Nanobody design against the UPF0235 protein MCMEM_0202

The starting design is a 119-residue nanobody set against MCMEM_0202, a UPF0235 protein from Methanococcoides. All structures and binding outcomes here are computed, and none is measured at the bench.

Target: MSFENALKNKGDSTTIDLEVTPGAKKAIFPGGYNQWRQRIEIRLTSAAQKGKANDELITTLADFFGTSTSSVIIKAGSRSTKKTVEIYDLKYDEAVKTLGDLI

Starting design: EVQLVESGGGLVQAGGSLRLSCAASGFTVSDYPVGWYRQAPGKQRVVVASILNDGRTYYANSVKGRFTISRDNAKNTVYLQMNSLKPEDTAVYYCARGLGPYGSRGASWGQGTQVTVSS

Backbone model:
């Protein structure tokens, strides 16, 4: 039942399953772990308009993990609050360590 | 223009303490994650401590319990209090916006401040 169930090791990249809450007062990542959906929560300030929320999602994750925005790719759920992103240049063990100290 | 200026480094004996300062301009430190990083000779720059926009903190395992990150929003400044210093803490210390384990690629890096811990 750990947050690691939201992560997959892809070798040179890591995928993260996310639950997105748009329209928040402040961007927050990580916002917690939803164990029933097995998704790490993220709060974004953008309204649910797809282009703006997705752009903020990419920027928020890139800033958090210290990667470029081009390394953050939405792989699934671009029109949904349940998203999967793949982050290139982020190794699985590093993602687990960084998130584990904050969730 | 985003700028970050590190200060407070120096030479200190093992077991001693130093406080580093990161004065920021061009952005509000409470709106972004800000981290301290260090680079020892011949090694890559790695994260030491970070403070998120919501105030949560992160520490590398090698410094937990010895280092404390904080910020003063009125001075727009992030601090790193370093206690119980060891020779292996010798490095140039940098602050940057972003939290990645190796620093943000898009971060504005300052000149850094040298910390040297003698045995």
């Amino acid at each position: 039942m750990s947050f690691e169930n939201a992560l997959k090791n892809k070798g040179d990249s890591t995928t993260i399953d996310l639950e997105v809450t748009p329209g928040a007062k402040k961007a927050i990542f990580p916002g917690g772990y939803n164990q029933w959906r097995q998704r790490i929560e993220i709060r974004l300030t953008s309204a649910a308009q797809k282009g703006k929320a997705n752009d903020e999602l990419i920027t928020t994750l890139a800033d958090f993990f210290g990667t470029s925005t081009s390394s953050v790719i939405i792989k699934a759920g671009s029109r949904s609050t349940k998203k999967t992103v793949e982050i290139y240049d982020l190794k699985y063990d590093e993602a687990v360590k960084t998130l584990g100290d904050l969730i | 223009e985003v700028q970050l200026v590190e200060s407070g480094g120096g030479l200190v004996q093992a077991g001693g303490s130093l406080r580093l300062s990161c004065a920021a301009s061009g952005f509000t430190v409470s709106d972004y994650p800000v981290g301290w990083y260090r680079q020892a000779p011949g090694k890559q720059r790695v994260v030491v401590a970070s403070i998120l926009n919501d105030g949560r903190t992160y520490y590398a395992n090698s410094v937990k319990g010895r280092f404390t990150i904080s910020r003063d929003n009125a001075k727009n400044t992030v601090y790193l209090q370093m206690n119980s210093l060891k020779p292996e803490d010798t490095a140039v210390y940098y602050c940057a916006r972003g939290l990645g384990p190796y620093g943000s690629r898009g971060a504005s890096w300052g000149q850094g401040t040298q910390v040297t811990v003698s045995s």

Numbering is sequential along each chain, with no antibody scheme applied. In CDR2, N53 hydrogen-bonds to the target backbone at A27, and R56 does so at P30 and L102. Binder L52 rests on the target's helical F64 and L102, while Y58 and framework K64 meet target D101, the lysine through a salt bridge. In CDR3, L99, G100 and R105 pair backbone to backbone with target D63, F64 and G66, respectively, and P101 and Y102 lie against target E94.

1. Flag on R56K: predicted affinity loss. The CDR2 arginine hydrogen-bonds to the backbone of target P30 and L102, whereas the lysine variant cannot be placed reliably. Lysine keeps the charge, so the likely missing feature is arginine's broad guanidinium group with its several donors. R56 stays.

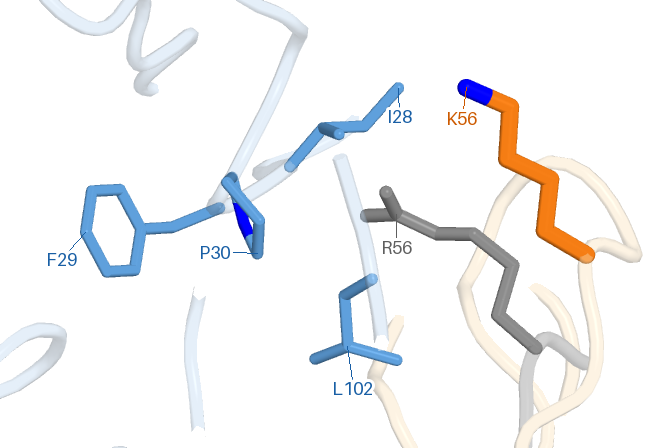
R56K beside target I28, F29, P30 and L102, with the old side chain gray, the new one orange and target residues blue. Throughout, dashed lines are the polar contacts of just the one model drawn; the text follows the consensus of the predictions, so the two can differ.

2. L99F appears beneficial to predicted binding. The CDR3 leucine lies on target F64 and shares a backbone bond with target D63. Phenylalanine gives up that bond but spans target F64 and L102, and binder R97 gains a salt bridge to D63. The ring probably covers this hydrophobic patch more fully. L99F enters the baseline.

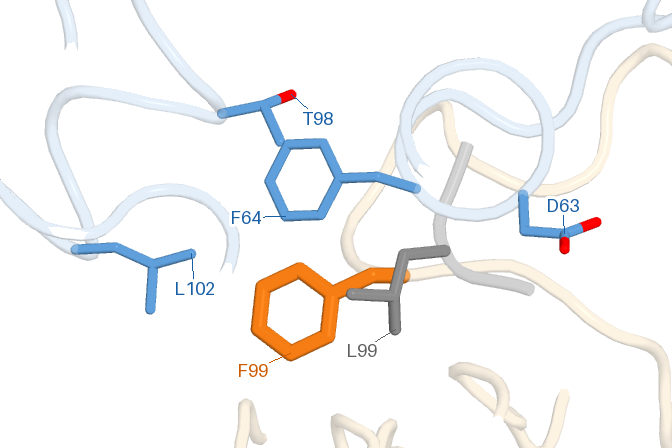
L99F with target D63, F64, T98 and L102.

3. If R105H goes ahead, the baseline is expected to remain the better binder. This CDR3 arginine now bonds to the target backbone at F65, G66 and D89 and forms a salt bridge with target E94. Histidine only leans on target T67, presumably lacking the reach and charge for that network. The change is dropped.

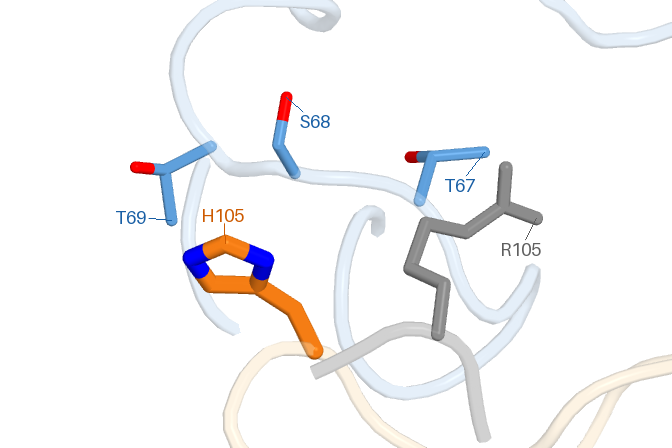
R105H with target T67, S68 and T69, the old binder laid onto the new pose.

4. Note re R56L: greatly weakens predicted affinity. The baseline arginine donates a hydrogen bond to the backbone of target P30, which a leucine side chain cannot do. The variant has no dependable placement, suggesting that hydrophobic bulk is no substitute for this bond. R56 is kept.

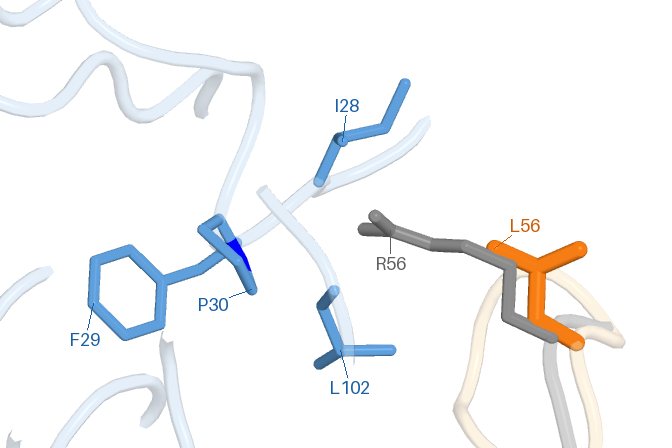
R56L laid onto the earlier design's pose, with target I28, F29, P30 and L102.

5. Flag on Y102W: little or no change in predicted affinity. The CDR3 tyrosine lies along target E94 and K97, while tryptophan contacts target F65, L90, E94, A95 and T98. The contacts do not explain why this broader, more hydrophobic footprint brings no gain. The baseline keeps Y102.

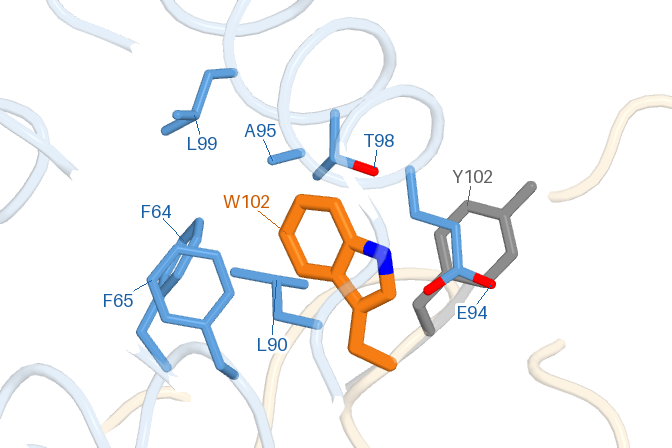
Y102W among target F65, L90, E94, A95 and T98.

6. D54S appears severely detrimental to modelled binding. The CDR2 aspartate only grazes target K26 and I28, yet with serine the complex becomes uncertain. Attraction between the acid and the target lysine may matter, although such light contact hardly accounts for so large a loss. D54 stays.

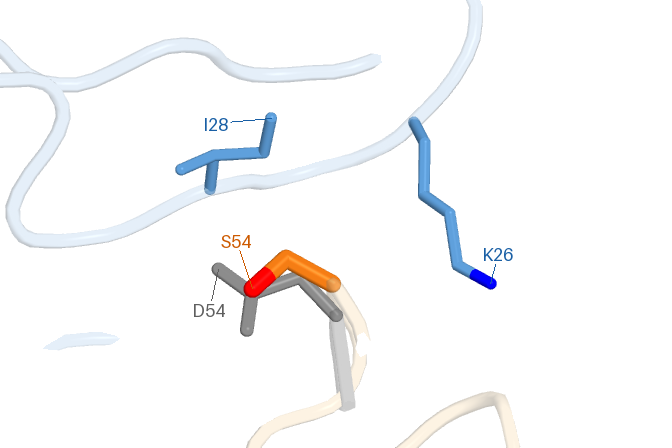
D54S near target K26 and I28.

7. If Y32M/G100V goes ahead, the baseline is predicted to be outperformed as a binder. In CDR1, methionine takes over the tyrosine's contact with target D63. In CDR3, valine brushes target F65 and G66, where glycine has no lasting partner. Binder Y58 gains a hydrogen bond to target D101, while binder P33 and R97 lose their contacts with target D63, and L52 leaves target F64. Neither change can be credited alone, and both are carried forward.

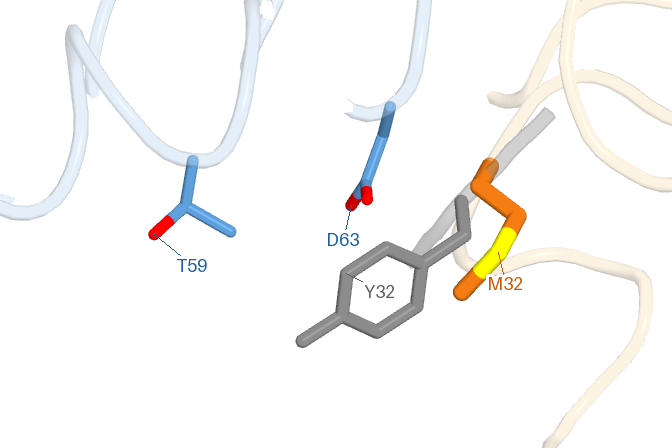
Y32M with target T59 and D63.

8. Note re D54R: sharply lowers computed affinity. A positive side chain replaces the acid at the edge of target K26 and I28, and no trustworthy arrangement emerges. Repulsion from K26 is plausible, but neutral serine also fares badly, so loss of the aspartate itself is the simpler inference. The baseline stands.

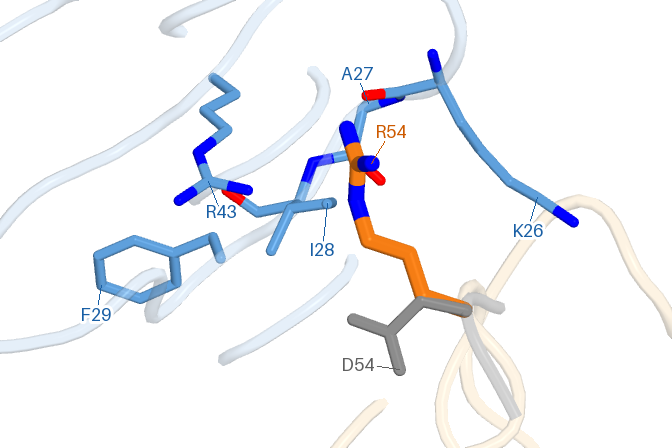
D54R laid onto the earlier design's pose, near target K26, I28 and R43.

9. Flag on L52R: large predicted affinity loss. The CDR2 leucine sits against target L102, and the arginine variant finds no convincing fit. A long, charged side chain is probably hard to accommodate on the nonpolar surface around target F64 and L102. L52 is retained.

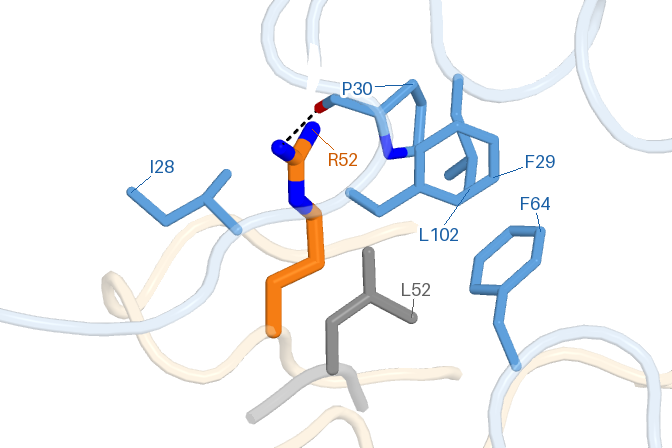
L52R with target I28, F29, P30, F64 and L102.

10. G106S appears beneficial to computed binding. The CDR3 glycine skims target G66, and serine makes no persistent target contact, so the interface offers no direct explanation. Serine may limit the loop's flexibility, though that is conjecture. G106S joins the baseline.

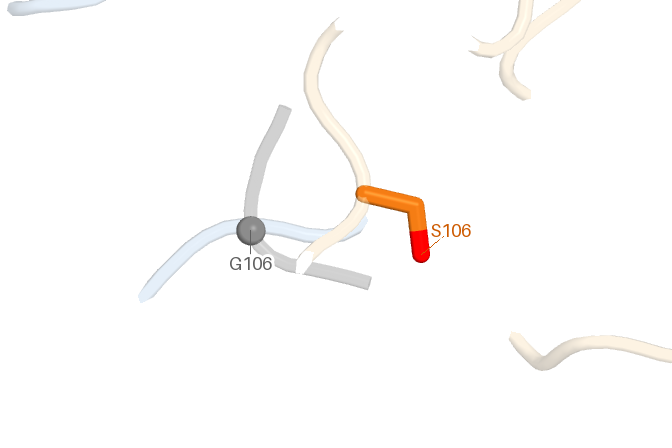
G106S, the old binder laid onto the new pose, with no target residue close enough to draw.

11. If R56I goes ahead, the baseline is expected to be much the better binder. The bond to the backbone of target P30 disappears, and isoleucine finds no steady partner. Binder Y102 gains contact with target T98 and D101, including a hydrogen bond to the latter, but this apparently cannot compensate. R56 remains.

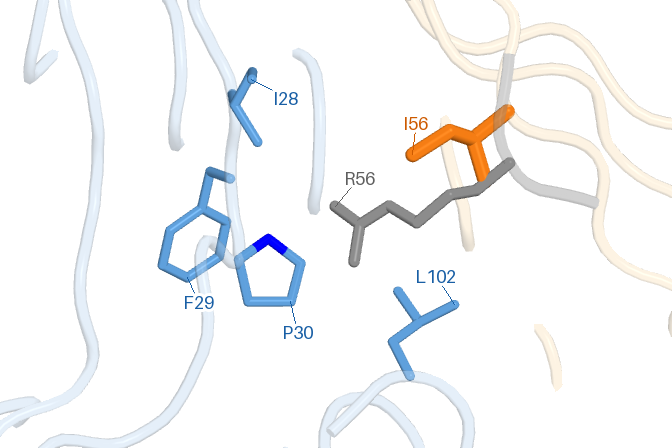
R56I beside target I28, F29, P30 and L102.

12. Note re Y58A: leaves predicted affinity about as is. The CDR2 tyrosine rests on target D101 and hydrogen-bonds to it, whereas alanine scarcely reaches target D101 and L102. Binder L52 regains target F64, P101 shifts from target T98 to E94, and Y102 leaves target K97. The ring's contacts seem dispensable, or are offset by this adjustment. The baseline keeps Y58.

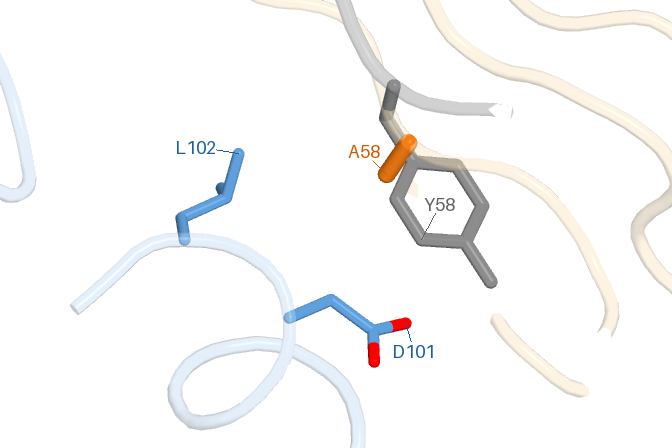
Y58A with target D101 and L102.

13. Flag on M32F/V100P: major loss of modelled affinity. Phenylalanine makes only glancing contact with target D63, where methionine sits closely. Proline lightly meets target F64 and F65 in place of valine's F65 and G66. Binder D54 settles on target I28 and R97 recovers its salt bridge to target D63, but Y102 loses target K97. Either a poorly fitting ring or a constrained CDR3 backbone could be responsible. Both changes are dropped.

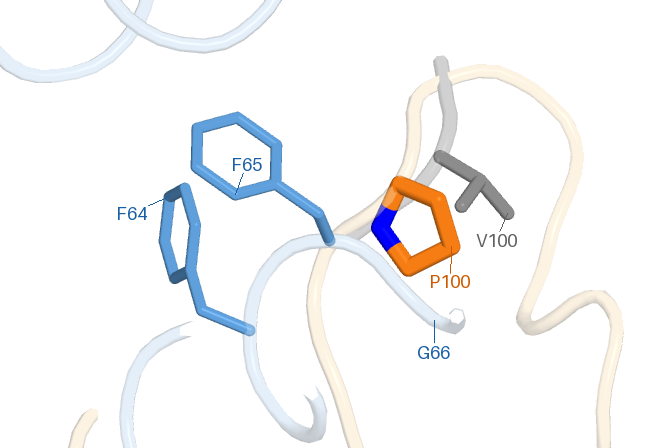
V100P with target F64, F65 and G66.

14. V100W/Y102W appears strongly detrimental to predicted binding. Unlike the lightly engaged valine, W100 bonds to the backbone of target F65 and presses on target F65, L90 and E94. W102 extends the tyrosine's contact with target K97 to D93 and E94. These added contacts do not explain the loss. Y102W alone is neutral on an earlier baseline, which hints at W100 or crowding between the rings. Neither is kept.

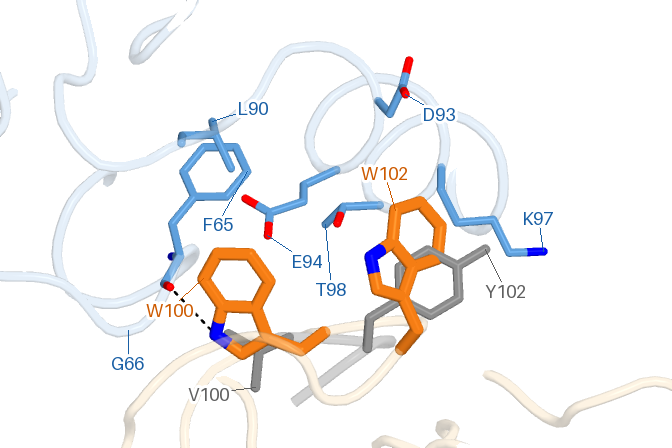
V100W/Y102W with target F65, L90, D93, E94 and K97.

15. If P101Y goes ahead, the baseline is predicted to be surpassed as a binder. The CDR3 proline rests on target T98. Tyrosine lies against target K97 and uses its backbone to hydrogen-bond with target E94 and T98. Proline has no backbone NH, so restoring one may help. Binder L52 gains contact with target F64, V100 with target F65, and S104 bonds to the backbone of target G66. Meanwhile Y102 stops leaning on target K97, and R105 loses its bonds to target F65 and E94. P101Y is adopted.

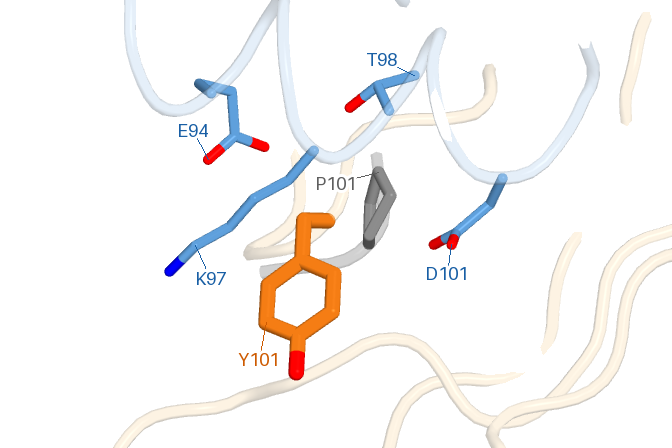
P101Y with target E94, K97, T98 and D101.

16. Note re F99R: greatly weakens expected affinity. Arginine keeps the phenylalanine's backbone bond to target F64 and its contacts with target F64, T98 and L102. However, the contacts just gained by binder L52, V100 and S104 are lost. The neighbours being the same, the likely cost is placing a charge on a largely hydrophobic patch. F99 stays.

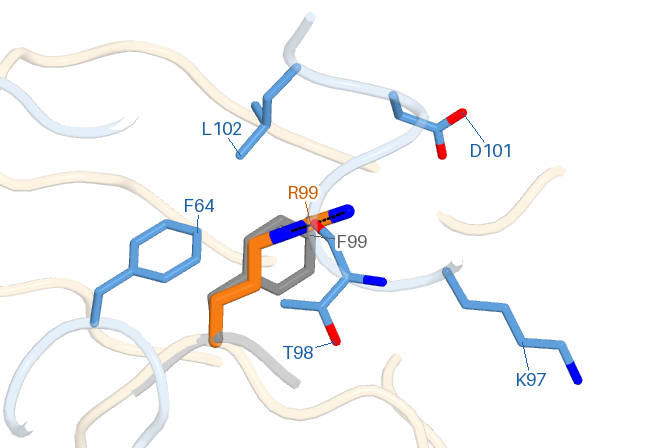
F99R among target F64, K97, T98, D101 and L102.

17. Flag on R56Q: steep drop in predicted affinity. Arginine holds the backbone of target P30, while the glutamine variant's position is unresolved. Glutamine can donate hydrogen bonds but is shorter and neutral, so the site seems to need arginine's combination of reach, shape and charge. The baseline is unchanged.

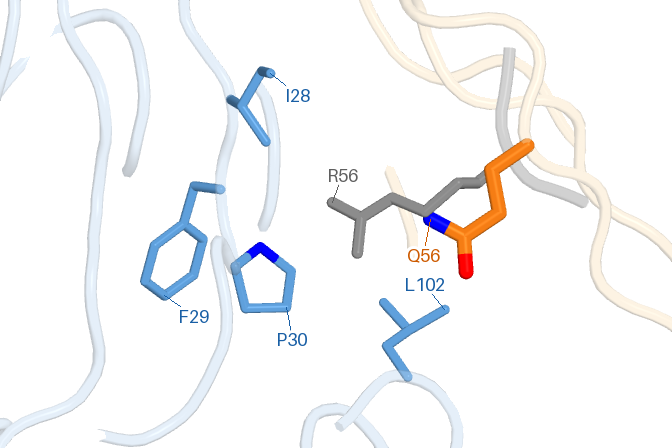
R56Q beside target I28, F29, P30 and L102.

18. Y102V appears highly detrimental to modelled binding. The tyrosine now lies on target E94, bonds to it through its own backbone, and hydrogen-bonds to target K97. Valine sustains none of this, and binder S104 loses target G66. Binder R56 gains a bond to target L102 and R105 engages target F65 and D89, without rescue. Given tryptophan's earlier tolerance, a large aromatic seems to matter here. Y102 is kept.

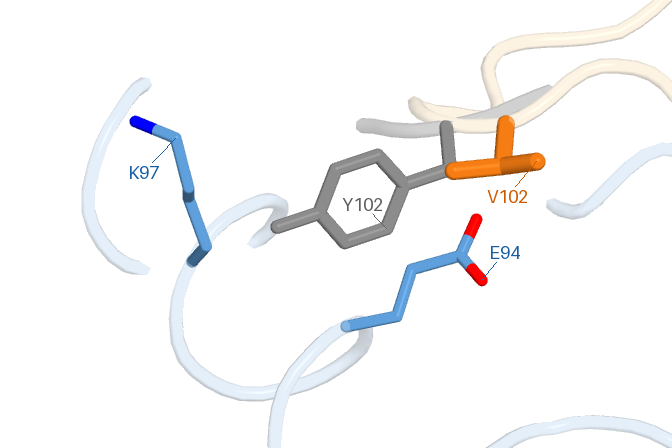
Y102V with target E94 and K97.

19. If P33V goes ahead, the baseline is expected to bind better than the variant. Both residues contact target F64 from CDR1, and valine adds a backbone hydrogen bond to target D63, but binder S104 no longer rests on target G66. Proline's rigidity may be worth more than the added bond. P33 stays.

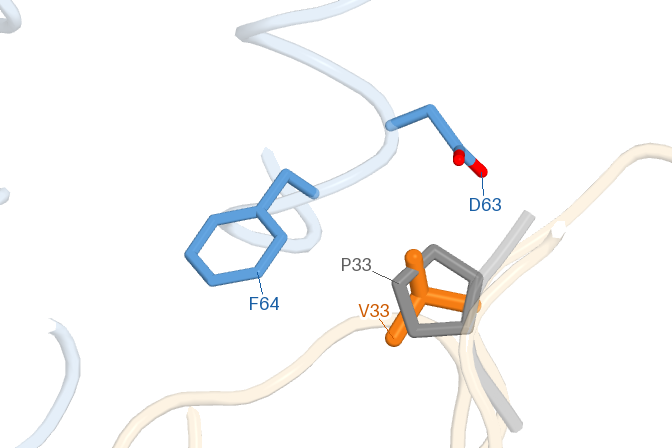
P33V with target D63 and F64.

The best design overall is the baseline from step 15, carrying Y32M/L99F/G100V/P101Y/G106S. It is predicted to bind far better than the start, and its interface is modelled with confidence.

Final design: EVQLVESGGGLVQAGGSLRLSCAASGFTVSDMPVGWYRQAPGKQRVVVASILNDGRTYYANSVKGRFTISRDNAKNTVYLQMNSLKPEDTAVYYCARGFVYYGSRSASWGQGTQVTVSS

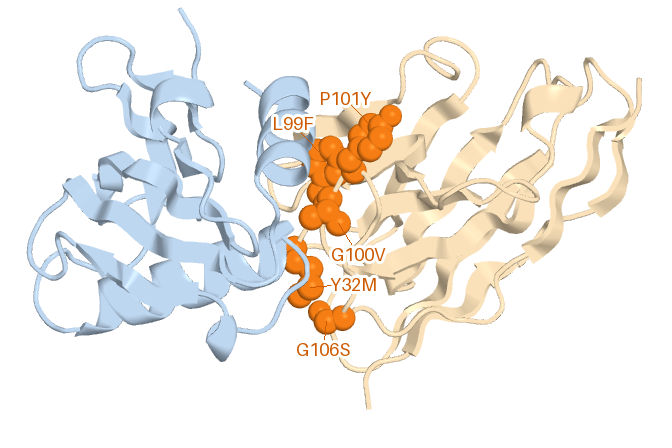
The final complex, with the target pale blue, the binder pale orange and side chains that differ from the start as orange spheres.

The predictions favor a hydrophobic centre over target F64 and L102, built from phenylalanine at binder position 99, leucine at 52 and proline at 33. Beside it, they favor arginine at 56 to bond with the backbone of target P30, and aspartate at 54 despite its light contact. N53 bonds to target A27 but is untested, and Y58 appears replaceable.

In CDR3, they favor tyrosines at 101 and 102 along the target helix bearing E94, K97 and T98, with V100 and S104 meeting target F65 and G66. M32 and V100 are supported only as a pair, and serine at 106 helps without a steady contact. They argue against arginine at 52 or 99, replacing R56 or D54, histidine at 105, valine at 33 or 102, and the pairs M32F/V100P and V100W/Y102W. On this surface, extra contacts alone are a poor guide to predicted affinity.